Biochemist: The target is a DNA-binding protein from Thermoproteaceae: MTLRYIAEGRLVGGRCTRCGGAFFPYSPICIHCGGEARPEEVPRSGVVLSYSVVHVSNGRFKTPYTVAIAKFGDFQLPGYVKEGPVDIGDEVVWEVGELEGDRWYYFRRLR

The starting nanobody, numbered sequentially along the chain, is: DVQLVESGGGLVQPGGSLRLSCAASESIFSFNFMAWYRQGPGEQRELVAVIVDDGTKVYADSVKGRFTISRDNAKNMVYLLMSNLRPEDTAVYYCNRMAFGPWGQGTQVTVSS

Structural biologist: All the structures and effects here are expected from computer prediction rather than measured, and real binding may differ.

Biochemist: In the binder's CDR2, V58 rests against the target's S50, Y51, V67 and I69, and the Y59 backbone hydrogen-bonds to the target's S50. Briefly: V58→N/Y59→N and predicted binding?

Structural biologist: Impairs it severely. The mutant has no reliable placement on the target. Polar asparagine plausibly suits the greasy patch around the target's V67 and I69 poorly, though either substitution could contribute. The starting design remains our reference.

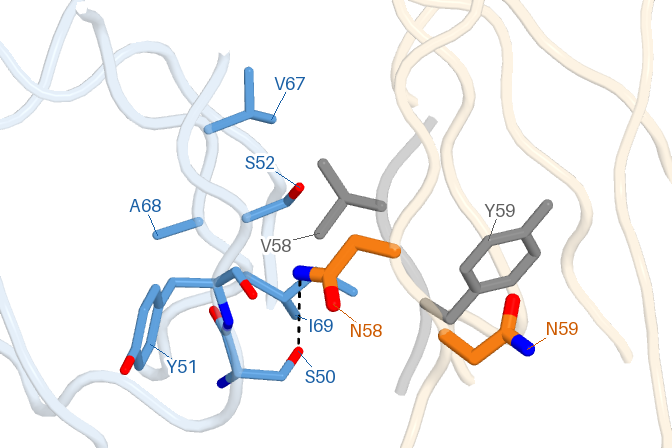
V58→N/Y59→N beside target S50, Y51, V67 and I69, with old side chains gray, new ones orange and target residues blue. Dashes in these pictures mark polar contacts in a single prediction; the discussion ignores those that don't recur across predictions.

Biochemist: Also in CDR2, V52 touches the target's V67 and Y80, and T56 its V54 and V67. Could V52→W/T56→Y cost the binder some of its grip?

Structural biologist: Yes, the predicted grip loosens, and the binding arrangement becomes uncertain. Two large rings arriving together near the target's V67 may crowd it, but I can't separate their effects.

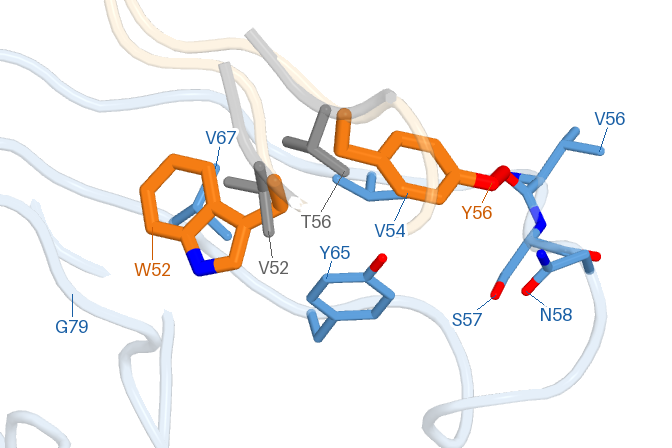
V52→W/T56→Y with target V54, Y65 and V67.

Biochemist: F33 in CDR1 lies against the target's P78 and G79, and V50 in CDR2 against its I69 and P78. Imagine a version differing from the reference only by F33→W/V50→Y. How would its affinity compare?

Structural biologist: Lower predicted affinity, with no dependable picture of the complex. Both positions face the target's P78, so enlarging them together may overfill that space. That doesn't tell us how either would fare alone.

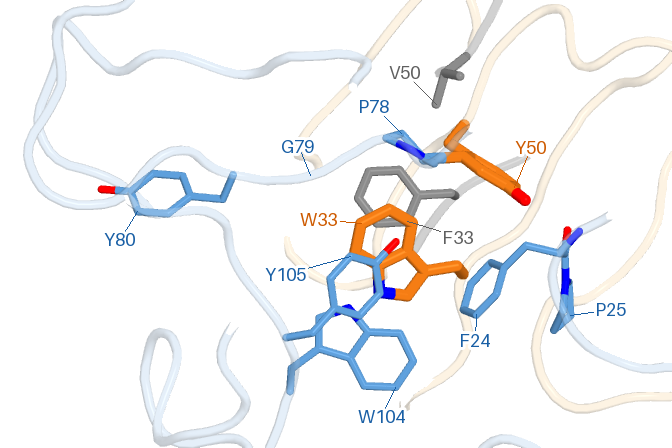
F33→W/V50→Y near target P78, G79 and Y80.

Biochemist: The binder's D54, in CDR2, hydrogen-bonds to the target's Y65. What does D54→G do to binding?

Structural biologist: Essentially nothing, in the prediction. Glycine keeps no consistent contact with the target, so the hydrogen bond seems dispensable, perhaps because water can satisfy the same groups. With no gain, the reference keeps D54.

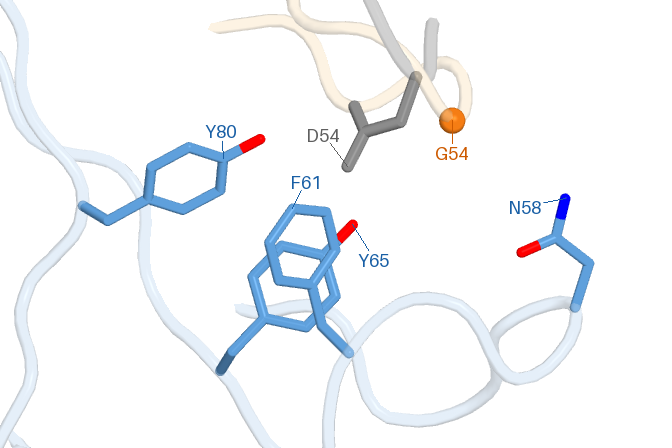
D54→G with target N58, F61, Y65 and Y80.

Biochemist: Back to the binder's F33, over the target's P78 and G79, and V58, over its S50, Y51, V67 and I69. Could F33→V/V58→A weaken the hold?

Structural biologist: Yes, the predicted hold weakens greatly, and no trustworthy complex emerges. Both side chains stay nonpolar but shrink, probably leaving gaps and burying less hydrophobic surface. How the loss divides between them is unknown.

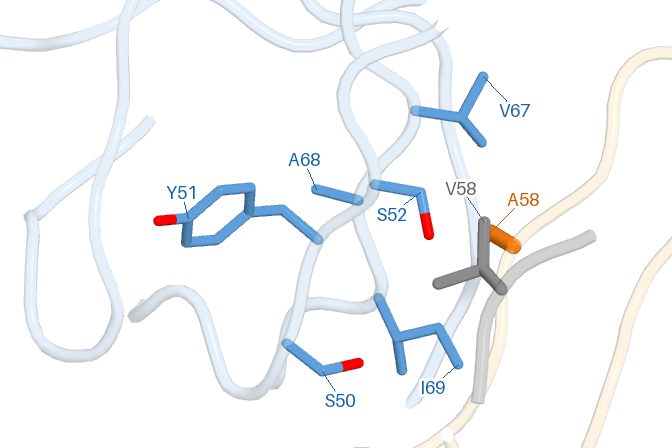
V58→A beside target S50, Y51, V67 and I69.

Biochemist: D53 in the binder's CDR2 only grazes the target's Y80. Suppose D53→T is the sole difference from the reference. How would affinity compare?

Structural biologist: Comparable predicted affinity. Threonine just brushes the target's N58 instead. One marginal contact replaces another, which may be why losing the charge matters little here. D53 stays.

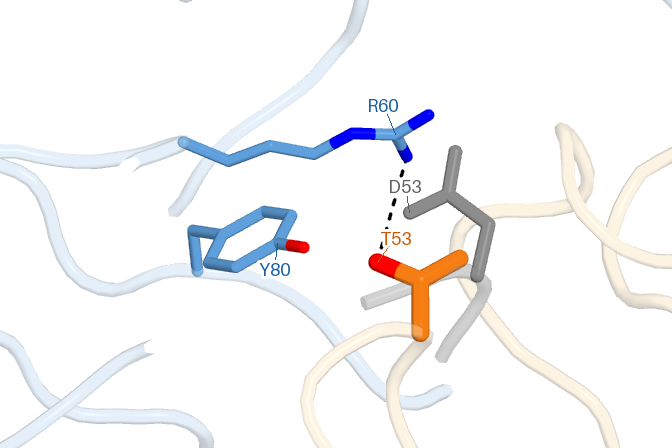
D53→T with target R60 and Y80.

Biochemist: The binder's T56 leans on the target's V54 and V67. In brief, T56→S and binding?

Structural biologist: No appreciable effect is predicted. Serine lacks threonine's methyl group and gives up those nonpolar contacts, but it hydrogen-bonds to the target's Y65. The exchange appears about even, and the reference is unchanged.

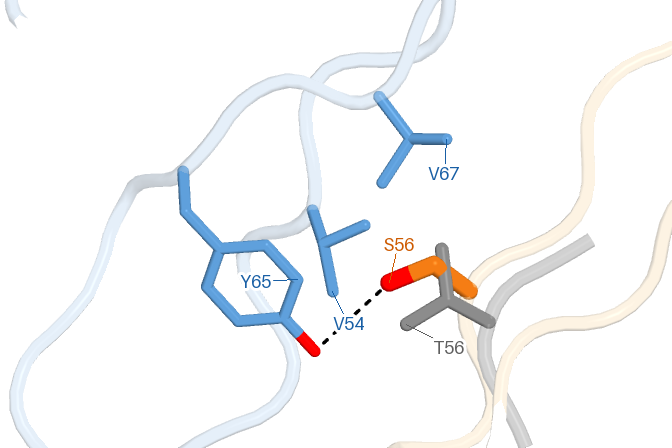
T56→S among target V54, Y65 and V67.

Biochemist: Take F33 again, at the target's P78 and G79, with V58, at the target strands bearing Y51, V67 and I69. Might F33→W/V58→W cost some grip?

Structural biologist: Yes, a great deal of predicted grip, and the binder's position becomes doubtful. I suspect tryptophan is too big for 58, where valine sits close to the strands and both flanking residues make backbone hydrogen bonds to the target. The pair doesn't isolate that, though.

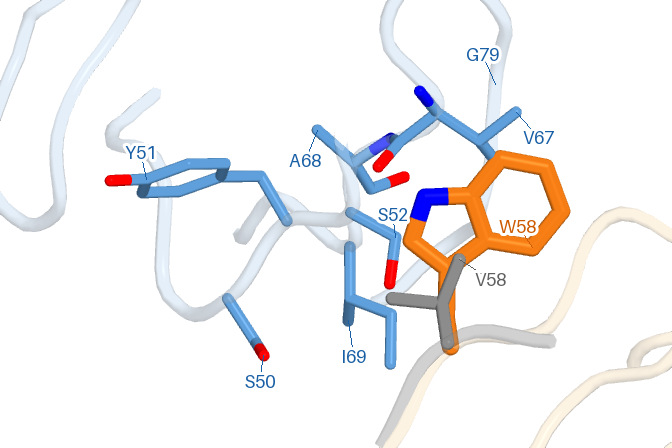
V58→W laid onto the reference's pose, with target S50, Y51, S52, V67 and I69.

Biochemist: Imagine those same two binder positions, with the same original contacts, changed by F33→L/V58→L. Where would affinity stand?

Structural biologist: Below the reference, according to the prediction, and without a convincing bound arrangement. Leucine is hydrophobic, so greasiness alone seems insufficient. It lacks the flat ring of F33 and branches farther out than V58, and either difference could spoil the fit.

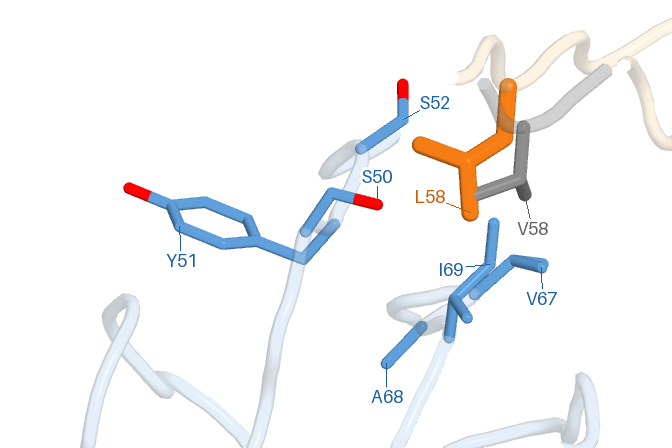
V58→L with target Y51, V67, A68 and I69.

Biochemist: The binder's V50 nestles against the target's I69 and P78. Briefly, V50→D and binding?

Structural biologist: Impairs predicted binding, and the complex is no longer well defined. This time a single substitution is responsible. The likely problem is burying a carboxylate: it must shed water, and isoleucine and proline side chains offer no hydrogen bonds in return.

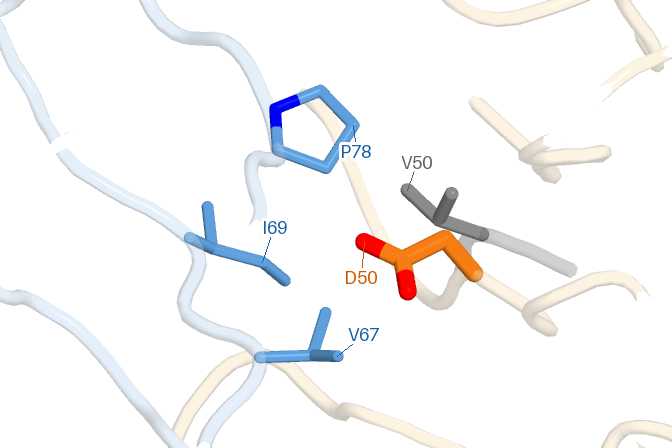
V50→D near target V67, I69 and P78.

Biochemist: Both V50 and V58 of the binder touch the target's I69, with V50 also reaching its P78 and V58 its S50, Y51 and V67. Could V50→W/V58→F loosen the grip?

Structural biologist: Yes, the predicted grip loosens sharply, leaving no credible docking position. Two aromatic side chains converging on the target's I69 probably need more room than the valines leave, and may hold the backbones apart.

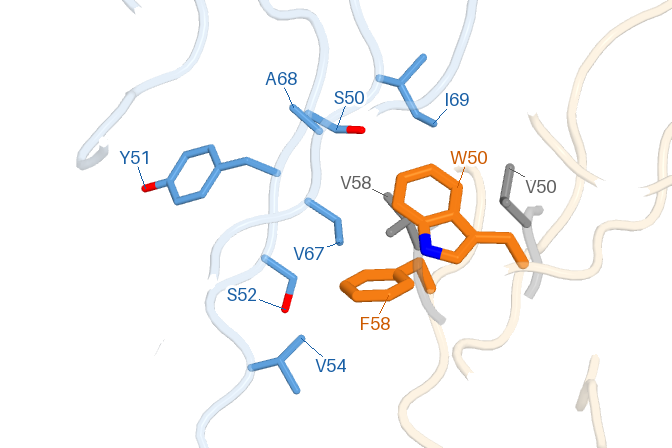
V50→W/V58→F with target S50, Y51, V67 and I69.

Biochemist: The binder's V52 contacts the target's V67 and Y80, while D54 bonds to its Y65. Picture the reference with only V52→L/D54→Y. How does affinity compare?

Structural biologist: It is predicted to be lower, and the placement is too uncertain for contacts to explain why. Glycine was tolerated at 54, so losing aspartate is an unlikely cause. Tyrosine's bulk or leucine's shape could be responsible.

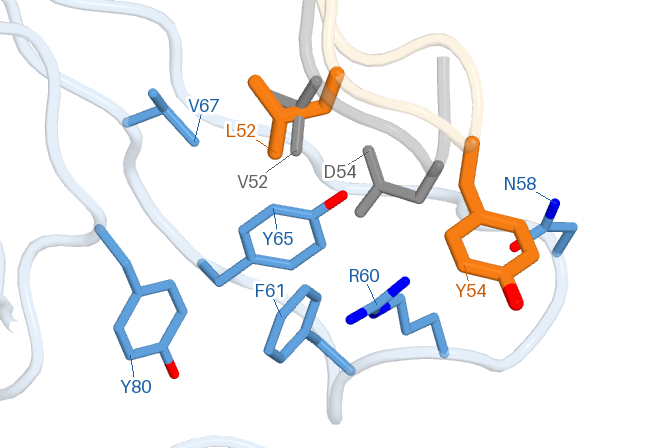
V52→L/D54→Y near target F61, Y65, V67 and Y80.

Biochemist: V52 again, against the target's V67 and Y80, and now A99 in CDR3, which scarcely reaches its T2, L3 and P25. What does V52→M/A99→F do to binding?

Structural biologist: Improves predicted binding. M52 keeps valine's partners, and F99 settles against the target's F24, W104 and Y105, although the binder's V50 loses contact with the target's I69. Filling an underused aromatic patch is an attractive explanation, but methionine may contribute too. This mutant becomes the reference.

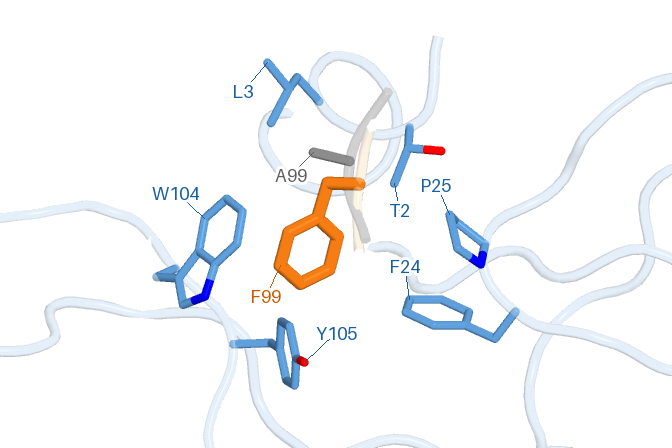
A99→F among target F24, P25, W104 and Y105.

Biochemist: Now the binder's F99 touches the target's F24, W104 and Y105, and Y59 has its backbone bond to the target's S50. Could Y59→R/F99→Y cost some grip?

Structural biologist: Yes, the predicted grip slackens. R59 preserves the backbone bond. Y99 still meets the target's W104 and Y105 and adds a backbone hydrogen bond to its T2, but loses its F24. The hydroxyl may shift the ring unfavorably, or arginine may carry its own penalty. We keep Y59 and F99.

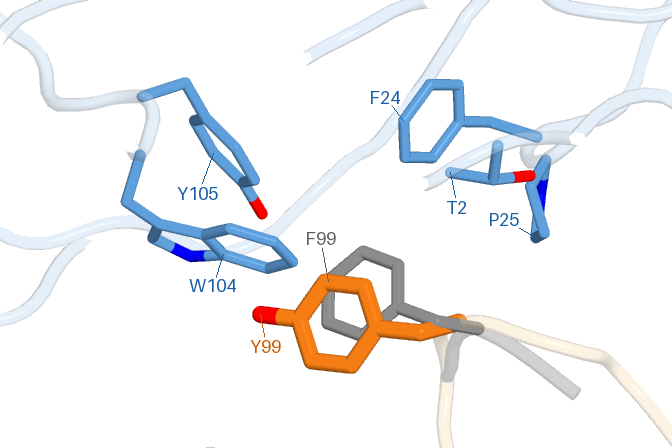
F99→Y with target T2, F24, W104 and Y105.

Biochemist: K57 in CDR2 hydrogen-bonds through its backbone to the target's S52. Imagine K57→T as the only change from the reference. How would affinity compare?

Structural biologist: Higher predicted affinity. The backbone bond persists, and the neighboring V58 gains contact with the target's A68. The contacts at 57 don't explain the gain. Threonine favors extended strands, so it may steady this stretch against the target. T57 joins the reference.

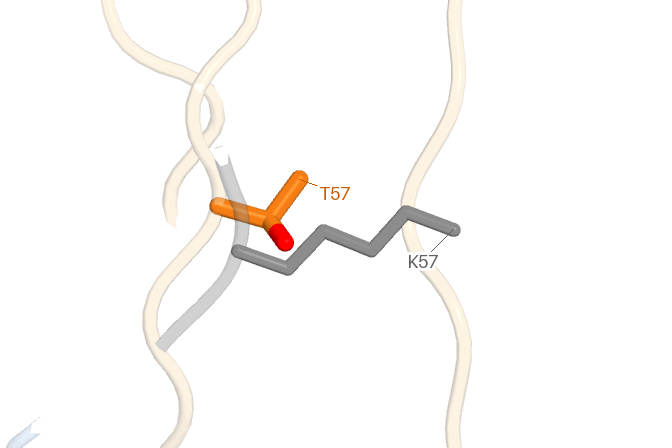
K57→T, with no target residue close enough to be drawn.

Biochemist: In this reference, V50 touches the target's P78, and D53 forms a salt bridge with its R60 and a hydrogen bond to its Y80. Briefly: V50→R/D53→V and binding?

Structural biologist: Impairs it heavily in the prediction, with no reliable complex. Arginine puts a long, charged side chain at a nonpolar site that also disfavored aspartate. Valine at 53 can make neither polar interaction, which may add to the loss. The reference stands.

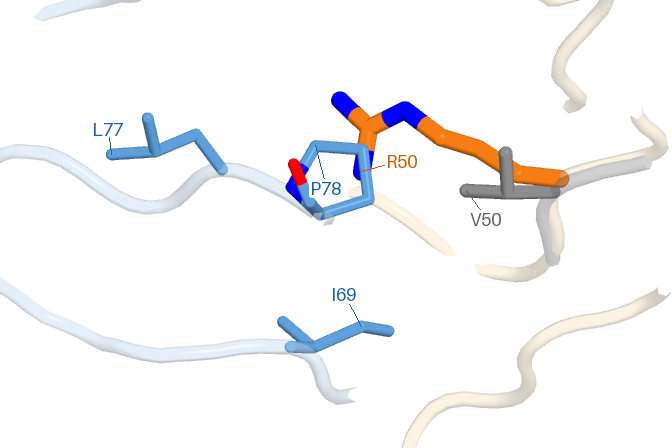
V50→R laid onto the reference's pose, with target I69, L77 and P78.

Biochemist: The binder's F33 now contacts only the target's P78, while M52 lies against its V67, G79 and Y80. Could F33→W/M52→F cost the binder some of its hold?

Structural biologist: No, the predicted hold tightens greatly. W33 spans the target's P78, G79, Y80, W104 and Y105. F52 keeps methionine's partners and adds the target's P78, which the binder's framework L47 now reaches too. The rings plausibly cover the surface that glycine, with no side chain, leaves open. Neither earns sole credit, but the earlier losses with W33 may have come from its companions at 50 and 58. Both substitutions are kept.

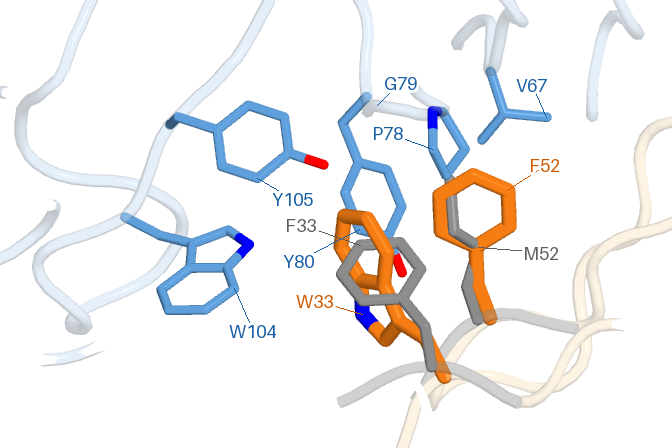
F33→W/M52→F with target V67, P78, G79, Y80, W104 and Y105.

Biochemist: Which design comes out best overall?

Structural biologist: That one, carrying F33→W/V52→F/K57→T/A99→F relative to the start. It is predicted to bind far better, with a confidently modelled interface: DVQLVESGGGLVQPGGSLRLSCAASESIFSFNWMAWYRQGPGEQRELVAVIFDDGTTVYADSVKGRFTISRDNAKNMVYLLMSNLRPEDTAVYYCNRMFFGPWGQGTQVTVSS

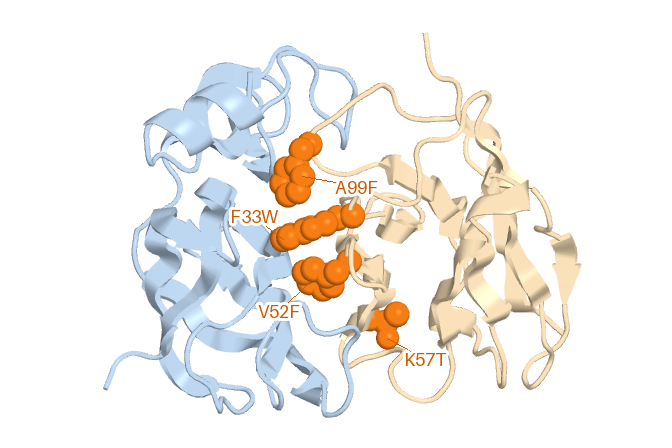
The whole final complex, with the target pale blue, the binder pale orange and side chains that differ from the start as orange spheres.

Biochemist: So what does this target want from a binder?

Structural biologist: The predictions favor aromatic side chains at binder positions 33, 52 and 99, covering the target's P78 to Y80 stretch and its F24, W104 and Y105 cluster. They also favor the binder's backbone at 57 and 59 bonding to the target's S52 and S50, with threonine at 57, and compact valines at 50 and 58 against the target's P78 and its V67 to I69 strand.

At the rim, the binder's D53, D54 and T56 make polar contacts with the target's R60, Y65 and Y80, though each tolerated a small replacement in the starting design. Framework Q39, Q44, R45 and W103 hold the target's I31 and H32 loop, but their importance is untested.

Avoid charge at 50, and be wary of bulk there or any departure from valine at 58. Every such mutant is predicted to bind worse, although only V50→D was examined alone. Extra bulk seems to pay where there is uncovered target surface to reach, and to hurt where the fit is already close.